The target is an NAD(P)H-binding protein from Peribacillus.

Target sequence: MDKAVDNMKAIIFTAGPRPKTGPDKTTAVDKNRAIKLIDASKMKGINLFVMISSDGSDNPQQAQETLRHYLEAKHDADEHLKASGMTYTIVRQ

Starting minibinder: MEIKIANDGTVYVTIDDDIRVRADVDDLDNFEIENSSDDDDDDEEIKEYLRRTLRIVKRILRRFSS

Predicted complex (target, then binder):
């Protein structure tokens, strides 16, 4: 845990390049990794956390049905970061 | 993907707790994948994604380097 963020000045999280198995597993894995990294960064006093998130993650209810589950997971991770108390930036694309 | 920028300028990228990449903050186009994939097609896809992602990282770092 601690070794992953030791001596770091900034952390940037983004989605992986490909799903390992169906969309549900990839989405859950990415969300859980984001939350774990946010928590570790907060414990280590990281100065800046940047989340590279998705267009529509701020309002997943308005997404197409096929994207809603994915965007809800992104939204949950975005909200966790906002609640962390760290200096943060969320980049949506 | 988790991108960690060390105080000494080393950039560490971890993909899915599996693939580890190292780069120099001053030379992000010349990154090094520290463990190999079993599939060469996956390697090229990962490299292209890394190039795109590291260009975003360069833009972010310029905003915080002033």
């Amino acid at each position: 845990m601690d070794k992953a963020v030791d001596n770091m000045k900034a952390i940037i999280f983004t989605a992986g390049p490909r799903p390992k198995t169906g969309p549900d597993k990839t989405t859950a894995v990415d969300k859980n990794r984001a939350i774990k990294l946010i928590d570790a960064s907060k414990m280590k006093g990281i100065n800046l956390f940047v989340m590279i998130s998705s267009d529509g993650s701020d309002n997943p209810q308005q997404a197409q049905e096929t994207l809603r589950h994915y965007l809800e997971a992104k939204h949950d991770a975005d909200e966790h970061l906002k609640a962390s108390g760290m200096t943060y930036t969320i980049v949506r694309q | 993907m988790e991108i960690k920028i060390a105080n000494d300028g080393t950039v560490y990228v971890t993909i899915d707790d599996d693939i580890r990449v190292r780069a120099d903050v001053d030379d992000l186009d010349n990154f090094e994948i520290e463990n190999s994939s079993d599939d060469d097609d996956d390697d090229e896809e990962i490299k292209e994604y890394l190039r795109r992602t590291l260009r975003i990282v360069k833009r972010i770092l310029r905003r915080f380097s002033s």

All structures and interface outcomes here are computed predictions, not measurements.

Q: What happens with p.Asn7Tyr, in the loop after the binder's first strand?

A: The modelled interface holds steady, so the starting design stays. The binder's asparagine hydrogen-bonds to the backbone of target Asn7, whereas tyrosine rests against target Asn7, Met8 and Lys9. This looks like an even trade.

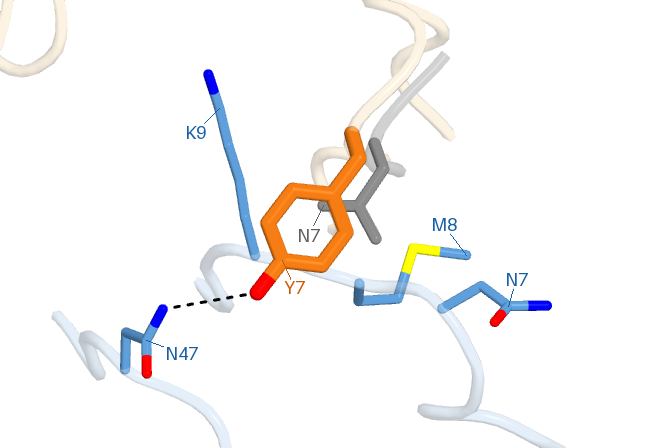
The p.Asn7Tyr edit, with the old side chain gray, the new one orange, and target Asn7, Met8, Lys9 and Asn47 blue. Only one of the repeated predictions is pictured each time, with dashes for its possible hydrogen bonds; the discussion ignores those that don't recur across predictions.

Q: How does p.Thr14Arg, in the binder's second strand, fare?

A: It is predicted to be harmless but brings no gain, and is not kept. Neither threonine nor the longer arginine makes lasting contact with the target.

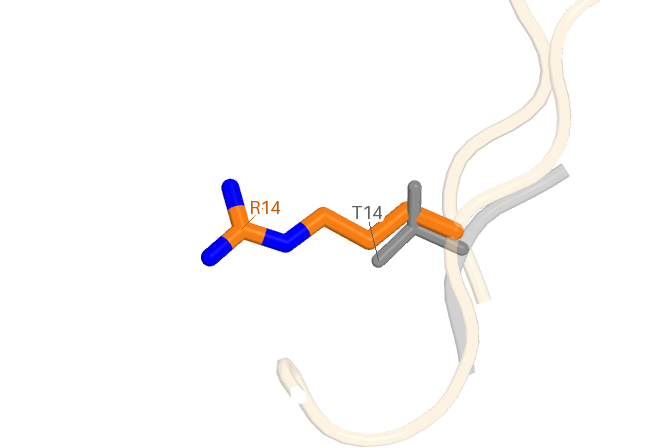
The p.Thr14Arg edit, with no target residue near enough to draw.

Q: What does p.Asp16Leu do in the loop after the second strand?

A: The modelled interface deteriorates, and the candidate is dropped. Aspartate forms a salt bridge with target Arg33, while uncharged leucine leans on target Arg18 instead. That packing probably cannot replace the charge pairing.

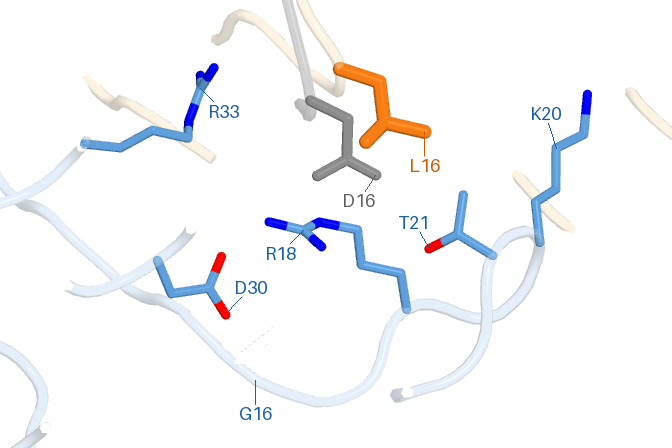
The p.Asp16Leu edit among target residues including Arg18, Asp30 and Arg33.

Q: What follows from p.Tyr49Arg, in the binder's helix?

A: Predicted binding is about the same, and tyrosine stays. It lies against target Gly16 and Pro17 and hydrogen-bonds to the backbone of Ala15, while arginine only grazes them. The contacts do not explain why this loss is tolerated.

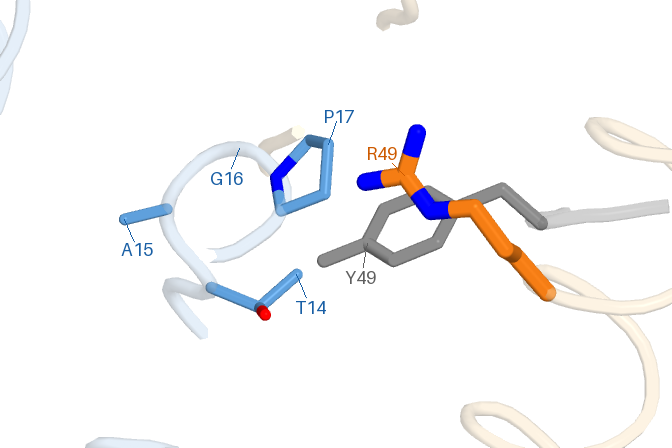
The p.Tyr49Arg edit beside target Thr14, Ala15, Gly16 and Pro17.

Q: What about p.Lys4Pro, in the first strand?

A: It is predicted to be very harmful and is discarded. Lysine touches target Met8 and Ile11, but the proline candidate cannot be placed reliably on the target. Proline restricts the backbone and lacks an amide hydrogen, so it may distort a strand that pairs with the target's backbone.

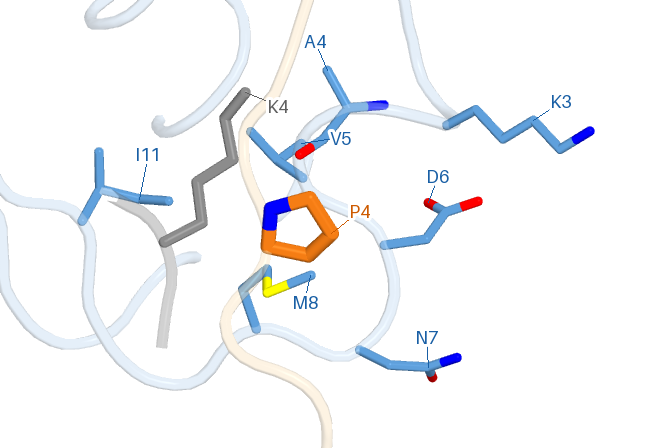
The p.Lys4Pro candidate laid onto the earlier design's pose, near target Ala4, Met8 and Ile11.

Q: How does the helix respond to p.Tyr49Ile?

A: The modelled interface is no better or worse, so the edit is left behind. Of tyrosine's partners, isoleucine retains only target Pro17, which binder Met1 now also touches. Tyrosine's hydrogen bond appears dispensable here.

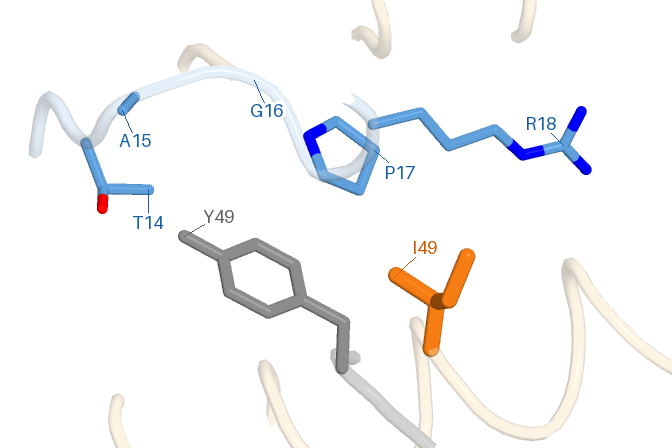
The p.Tyr49Ile edit beside the target stretch from Thr14 to Arg18.

Q: What is the effect of p.Ile19His, in the third strand?

A: It is predicted to be neutral and is not adopted. Isoleucine only brushes target Arg18 and histidine finds no steady partner, so little seems to be at stake.

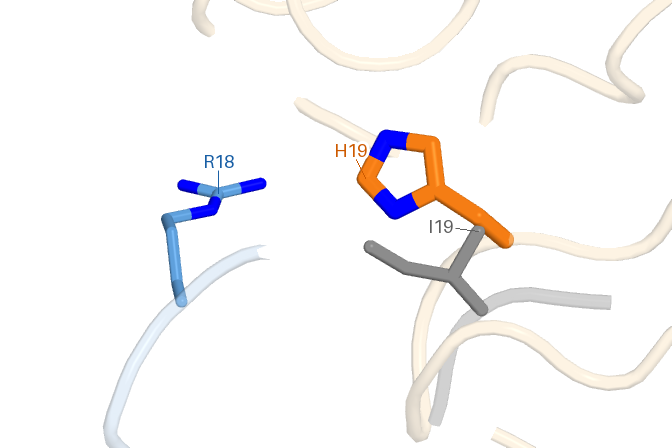
The p.Ile19His edit near target Arg18.

Q: What comes of p.Ala6Leu + p.Ile46Arg, in the first strand and helix?

A: The pair is predicted to diminish binding and is dropped. Leucine touches target Met8 as alanine does, while arginine loses isoleucine's faint contact with target Arg18. Despite gains elsewhere, the first strand loses packing against target Lys9, Ile11 and Phe13. That may explain the result, though neither edit can be singled out.

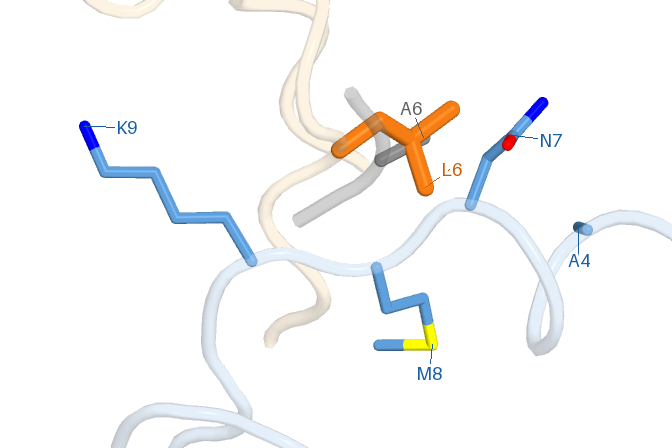
The p.Ala6Leu edit with target Ala4, Asn7, Met8 and Lys9.

Q: What does p.Lys4Phe do in the first strand?

A: The modelled interface improves, making this the best design so far. Phenylalanine keeps lysine's contacts with target Met8 and Ile11 and also reaches Ala4 and Leu37. Its ring probably suits this hydrophobic patch better than a charged chain does. Binder Glu2 also gains a salt bridge with target Arg33.

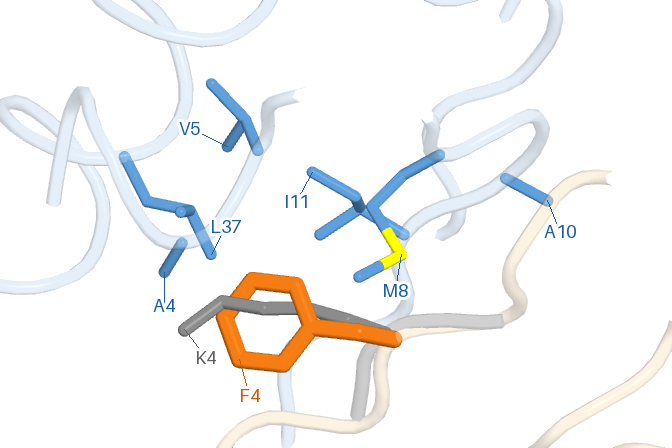
The p.Lys4Phe edit among target residues including Ala4, Met8, Ile11 and Leu37.

Q: On that design, how does p.Phe4His + p.Val57Met, in the first strand and helix, fare?

A: It is predicted to be harmful and is not kept. Histidine retains target Met8 and Ile11 but loses Ala4 and Leu37, while methionine meets target Ile12 as valine does. The smaller, more polar ring is a plausible cause, but methionine may contribute.

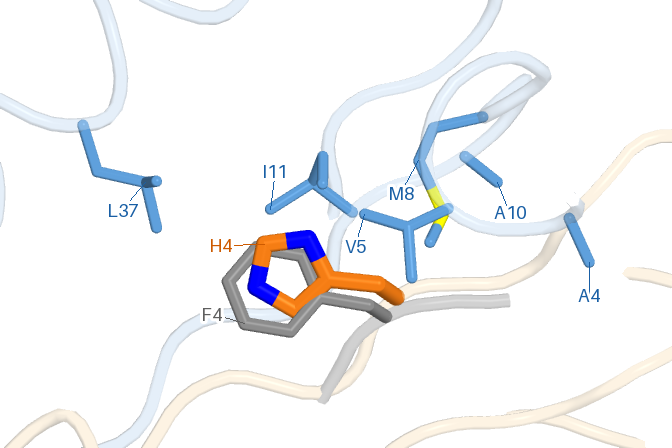
The p.Phe4His edit near target Ala4, Met8, Ile11 and Leu37.

Q: What happens with p.Phe64Arg, near the end of the helix?

A: The edit is predicted to boost binding and joins Phe4 in the best design so far. Arginine preserves the packing against target Leu48 and adds hydrogen bonds to target Thr89 and the backbone of Tyr88. A long chain with a polar tip seems to suit this mixed surface.

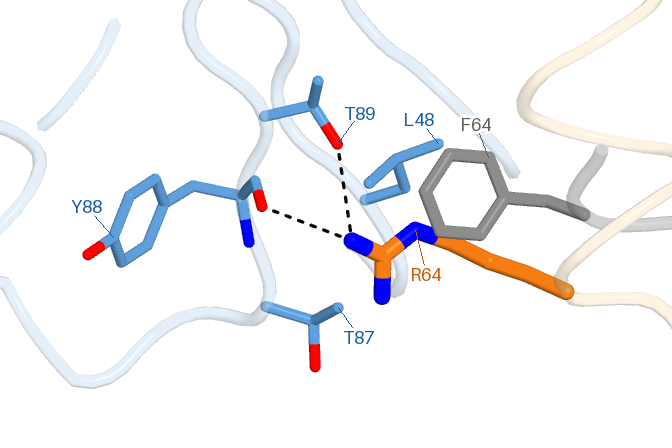
The p.Phe64Arg edit beside target Leu48, Thr87, Tyr88 and Thr89.

Q: What about p.Asp17Tyr, in the loop after the second strand?

A: The modelled interface deteriorates sharply, so aspartate stays. Its salt bridge with target Arg33 gives way to tyrosine's glancing contact with Arg33 and Leu37. Binder Asp16 takes up a bridge to that arginine, but the helix loses packing against target Gly16, Pro17 and Ile52. The acid at position 17 may help seat the whole binder.

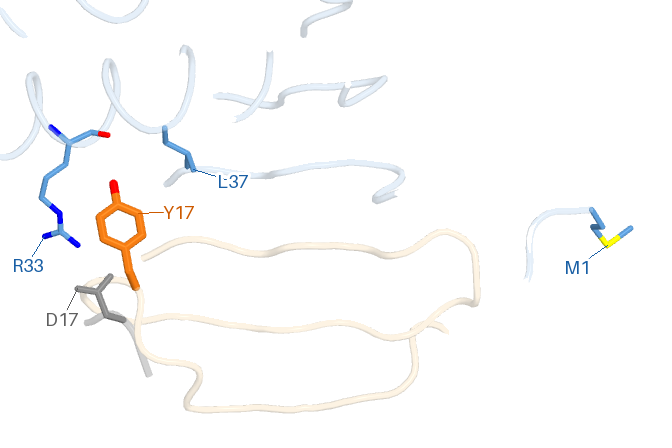
The p.Asp17Tyr edit with target Met1, Arg33 and Leu37.

Q: What does p.Asn7Tyr + p.Thr14Arg do, combining earlier loop and strand edits?

A: The pair is predicted to be helpful, and both edits are carried forward. Tyrosine again trades hydrogen bonds for packing against target Asn7, Met8 and Lys9. Arginine now forms a salt bridge with target Asp2, where threonine has no partner. Each edit alone is neutral in the starting design, so the gain may depend on their combination or on the edits adopted since.

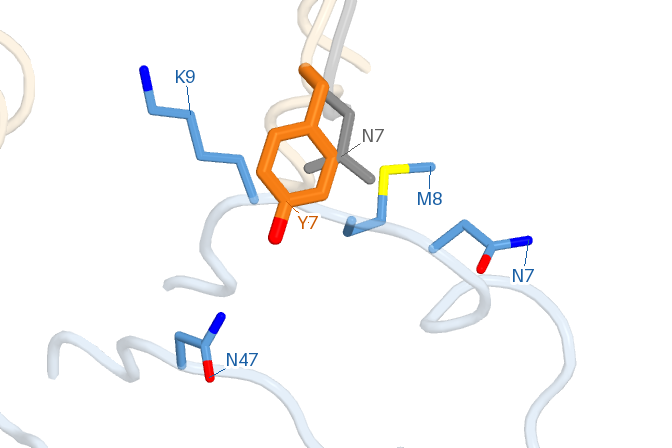
The p.Asn7Tyr edit beside target Asn7, Met8, Lys9 and Asn47.

Q: How does p.Tyr7Phe fare in that loop?

A: Predicted binding hardly changes, and tyrosine remains. Both rings lie against target Asn7, Met8 and Lys9, suggesting that the hydroxyl adds little.

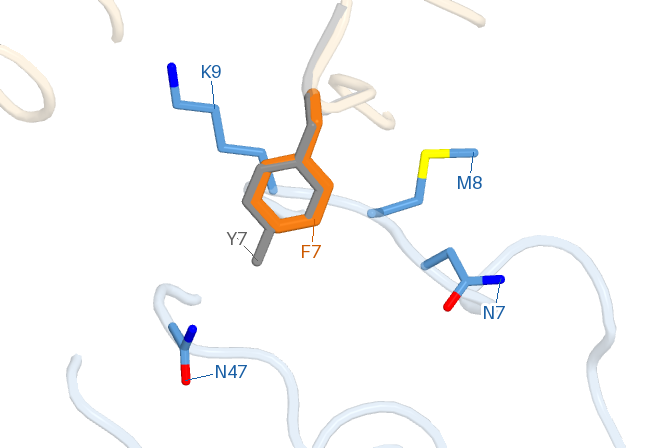
The p.Tyr7Phe edit with target Asn7, Met8, Lys9 and Asn47.

Q: What follows from p.Tyr7Asp + p.Tyr49Phe, in the same loop and the helix?

A: The modelled interface deteriorates, and the candidate is set aside. Aspartate scarcely reaches target Asn7, Met8 and Lys9, while phenylalanine keeps tyrosine's packing but loses a hydrogen bond to target Thr14. Since binder position 49 tolerates other edits, losing the ring at position 7 is the likelier cause, though this is not isolated.

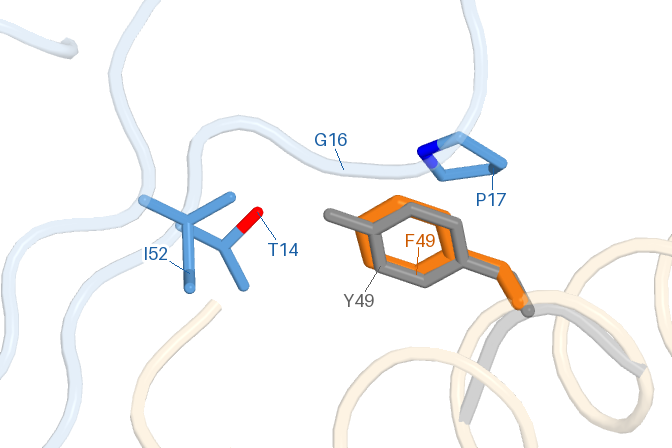
The p.Tyr49Phe edit beside target Thr14, Gly16, Pro17 and Ile52.

Q: And p.Tyr7Phe + p.Glu45Leu, also in that loop and the helix?

A: This pair is predicted to be harmless, with no gain to carry forward. Phenylalanine preserves the loop's contacts. Leucine keeps glutamate's contact with target Pro17 but loses its salt bridge with target Arg18. That bridge may matter little, or new packing by binder Met1 and Leu61 may compensate.

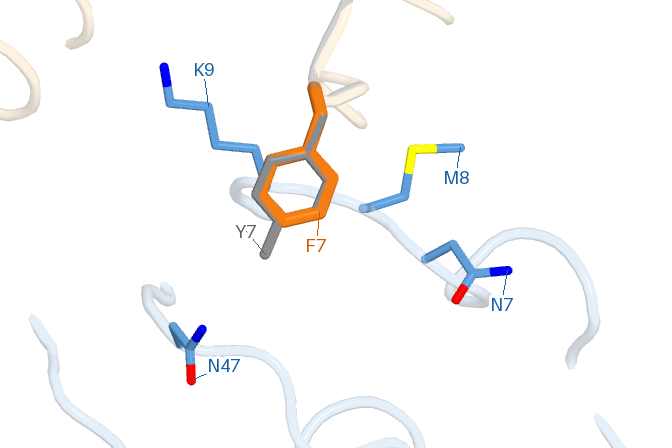
The p.Tyr7Phe edit near target Asn7, Met8, Lys9 and Asn47.

Q: What is the effect of p.Phe4Lys + p.Tyr49Leu, in the first strand and helix?

A: It is predicted to diminish binding greatly and is rejected. Lysine hydrogen-bonds to the backbone of target Ala4 but loses the ring's contacts with Val5 and Leu37. Leucine gives up tyrosine's hold on target Thr14, Gly16 and Pro17, only skimming Pro17 and Pro19. The bridge to target Asp2 also disappears. Loosening several regions together may explain the large drop.

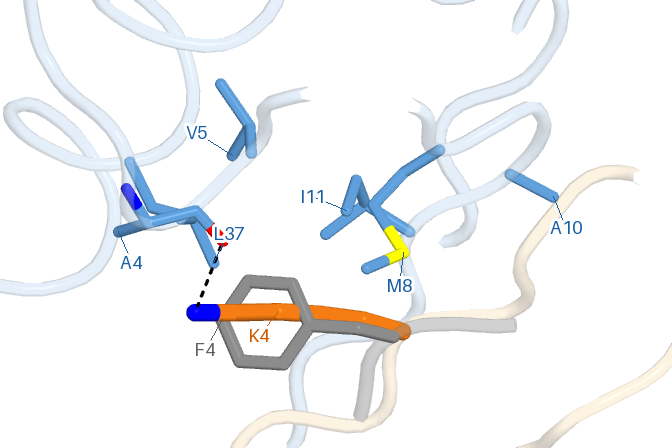
The p.Phe4Lys edit among target residues including Ala4, Val5, Met8 and Leu37.

Q: What comes of p.Tyr12Gln + p.Asp17Met, in the second strand and the following loop?

A: The modelled interface deteriorates severely, and neither edit is kept. Glutamine loses tyrosine's contact with target Met8, and methionine touches target Arg33 without aspartate's salt bridge. The bridge to target Asp2 goes too. This fits a need for an acid at binder position 17, but either edit could contribute.

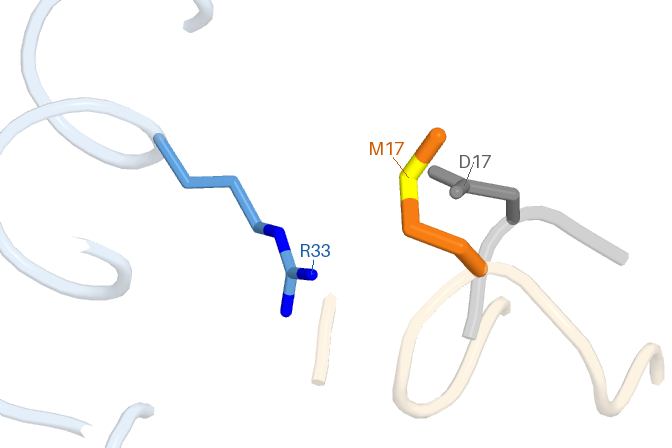
The p.Asp17Met edit beside target Arg33.

The best design overall carries p.Lys4Phe + p.Asn7Tyr + p.Thr14Arg + p.Phe64Arg. Its interface is confidently modelled and predicted to be far better than the starting one.

Final sequence: MEIFIAYDGTVYVRIDDDIRVRADVDDLDNFEIENSSDDDDDDEEIKEYLRRTLRIVKRILRRRSS

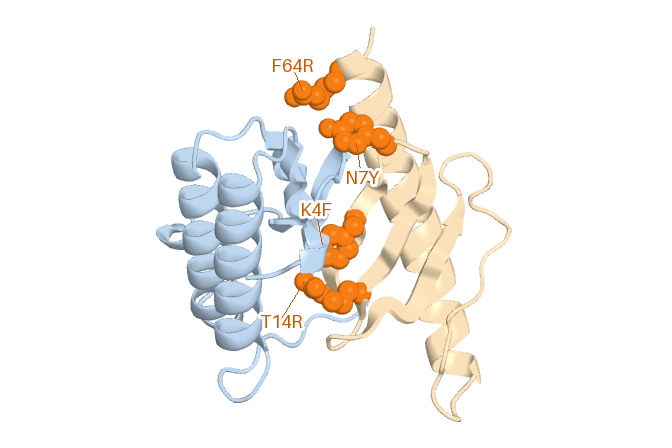
The final complex, with the target pale blue, the binder pale orange and the side chains that differ from the start as orange spheres.

For this target, the predictions favor a first strand that pairs with the target's backbone from Lys9 to Thr14 and places a hydrophobic ring at binder position 4, against target Ala4, Val5, Met8, Ile11 and Leu37. They favor aspartates at binder positions 16 and especially 17, near target Arg33. Arginine is preferred over phenylalanine at position 64, beside target Leu48, although its hydrogen bonds do not persist in the final model. An aromatic ring at position 7 is favored together with arginine at 14, which faces target Asp2.

Binder Tyr12 covers target Met8, and the helix lays Thr53, Ile56, Val57 and Ile60 against the target's strands, though none of these is tested alone. Binder positions 19, 45 and 49 appear more forgiving. The predictions argue against proline in the pairing strand, polar replacements for the ring at position 4, and removing the acids at 16 and 17.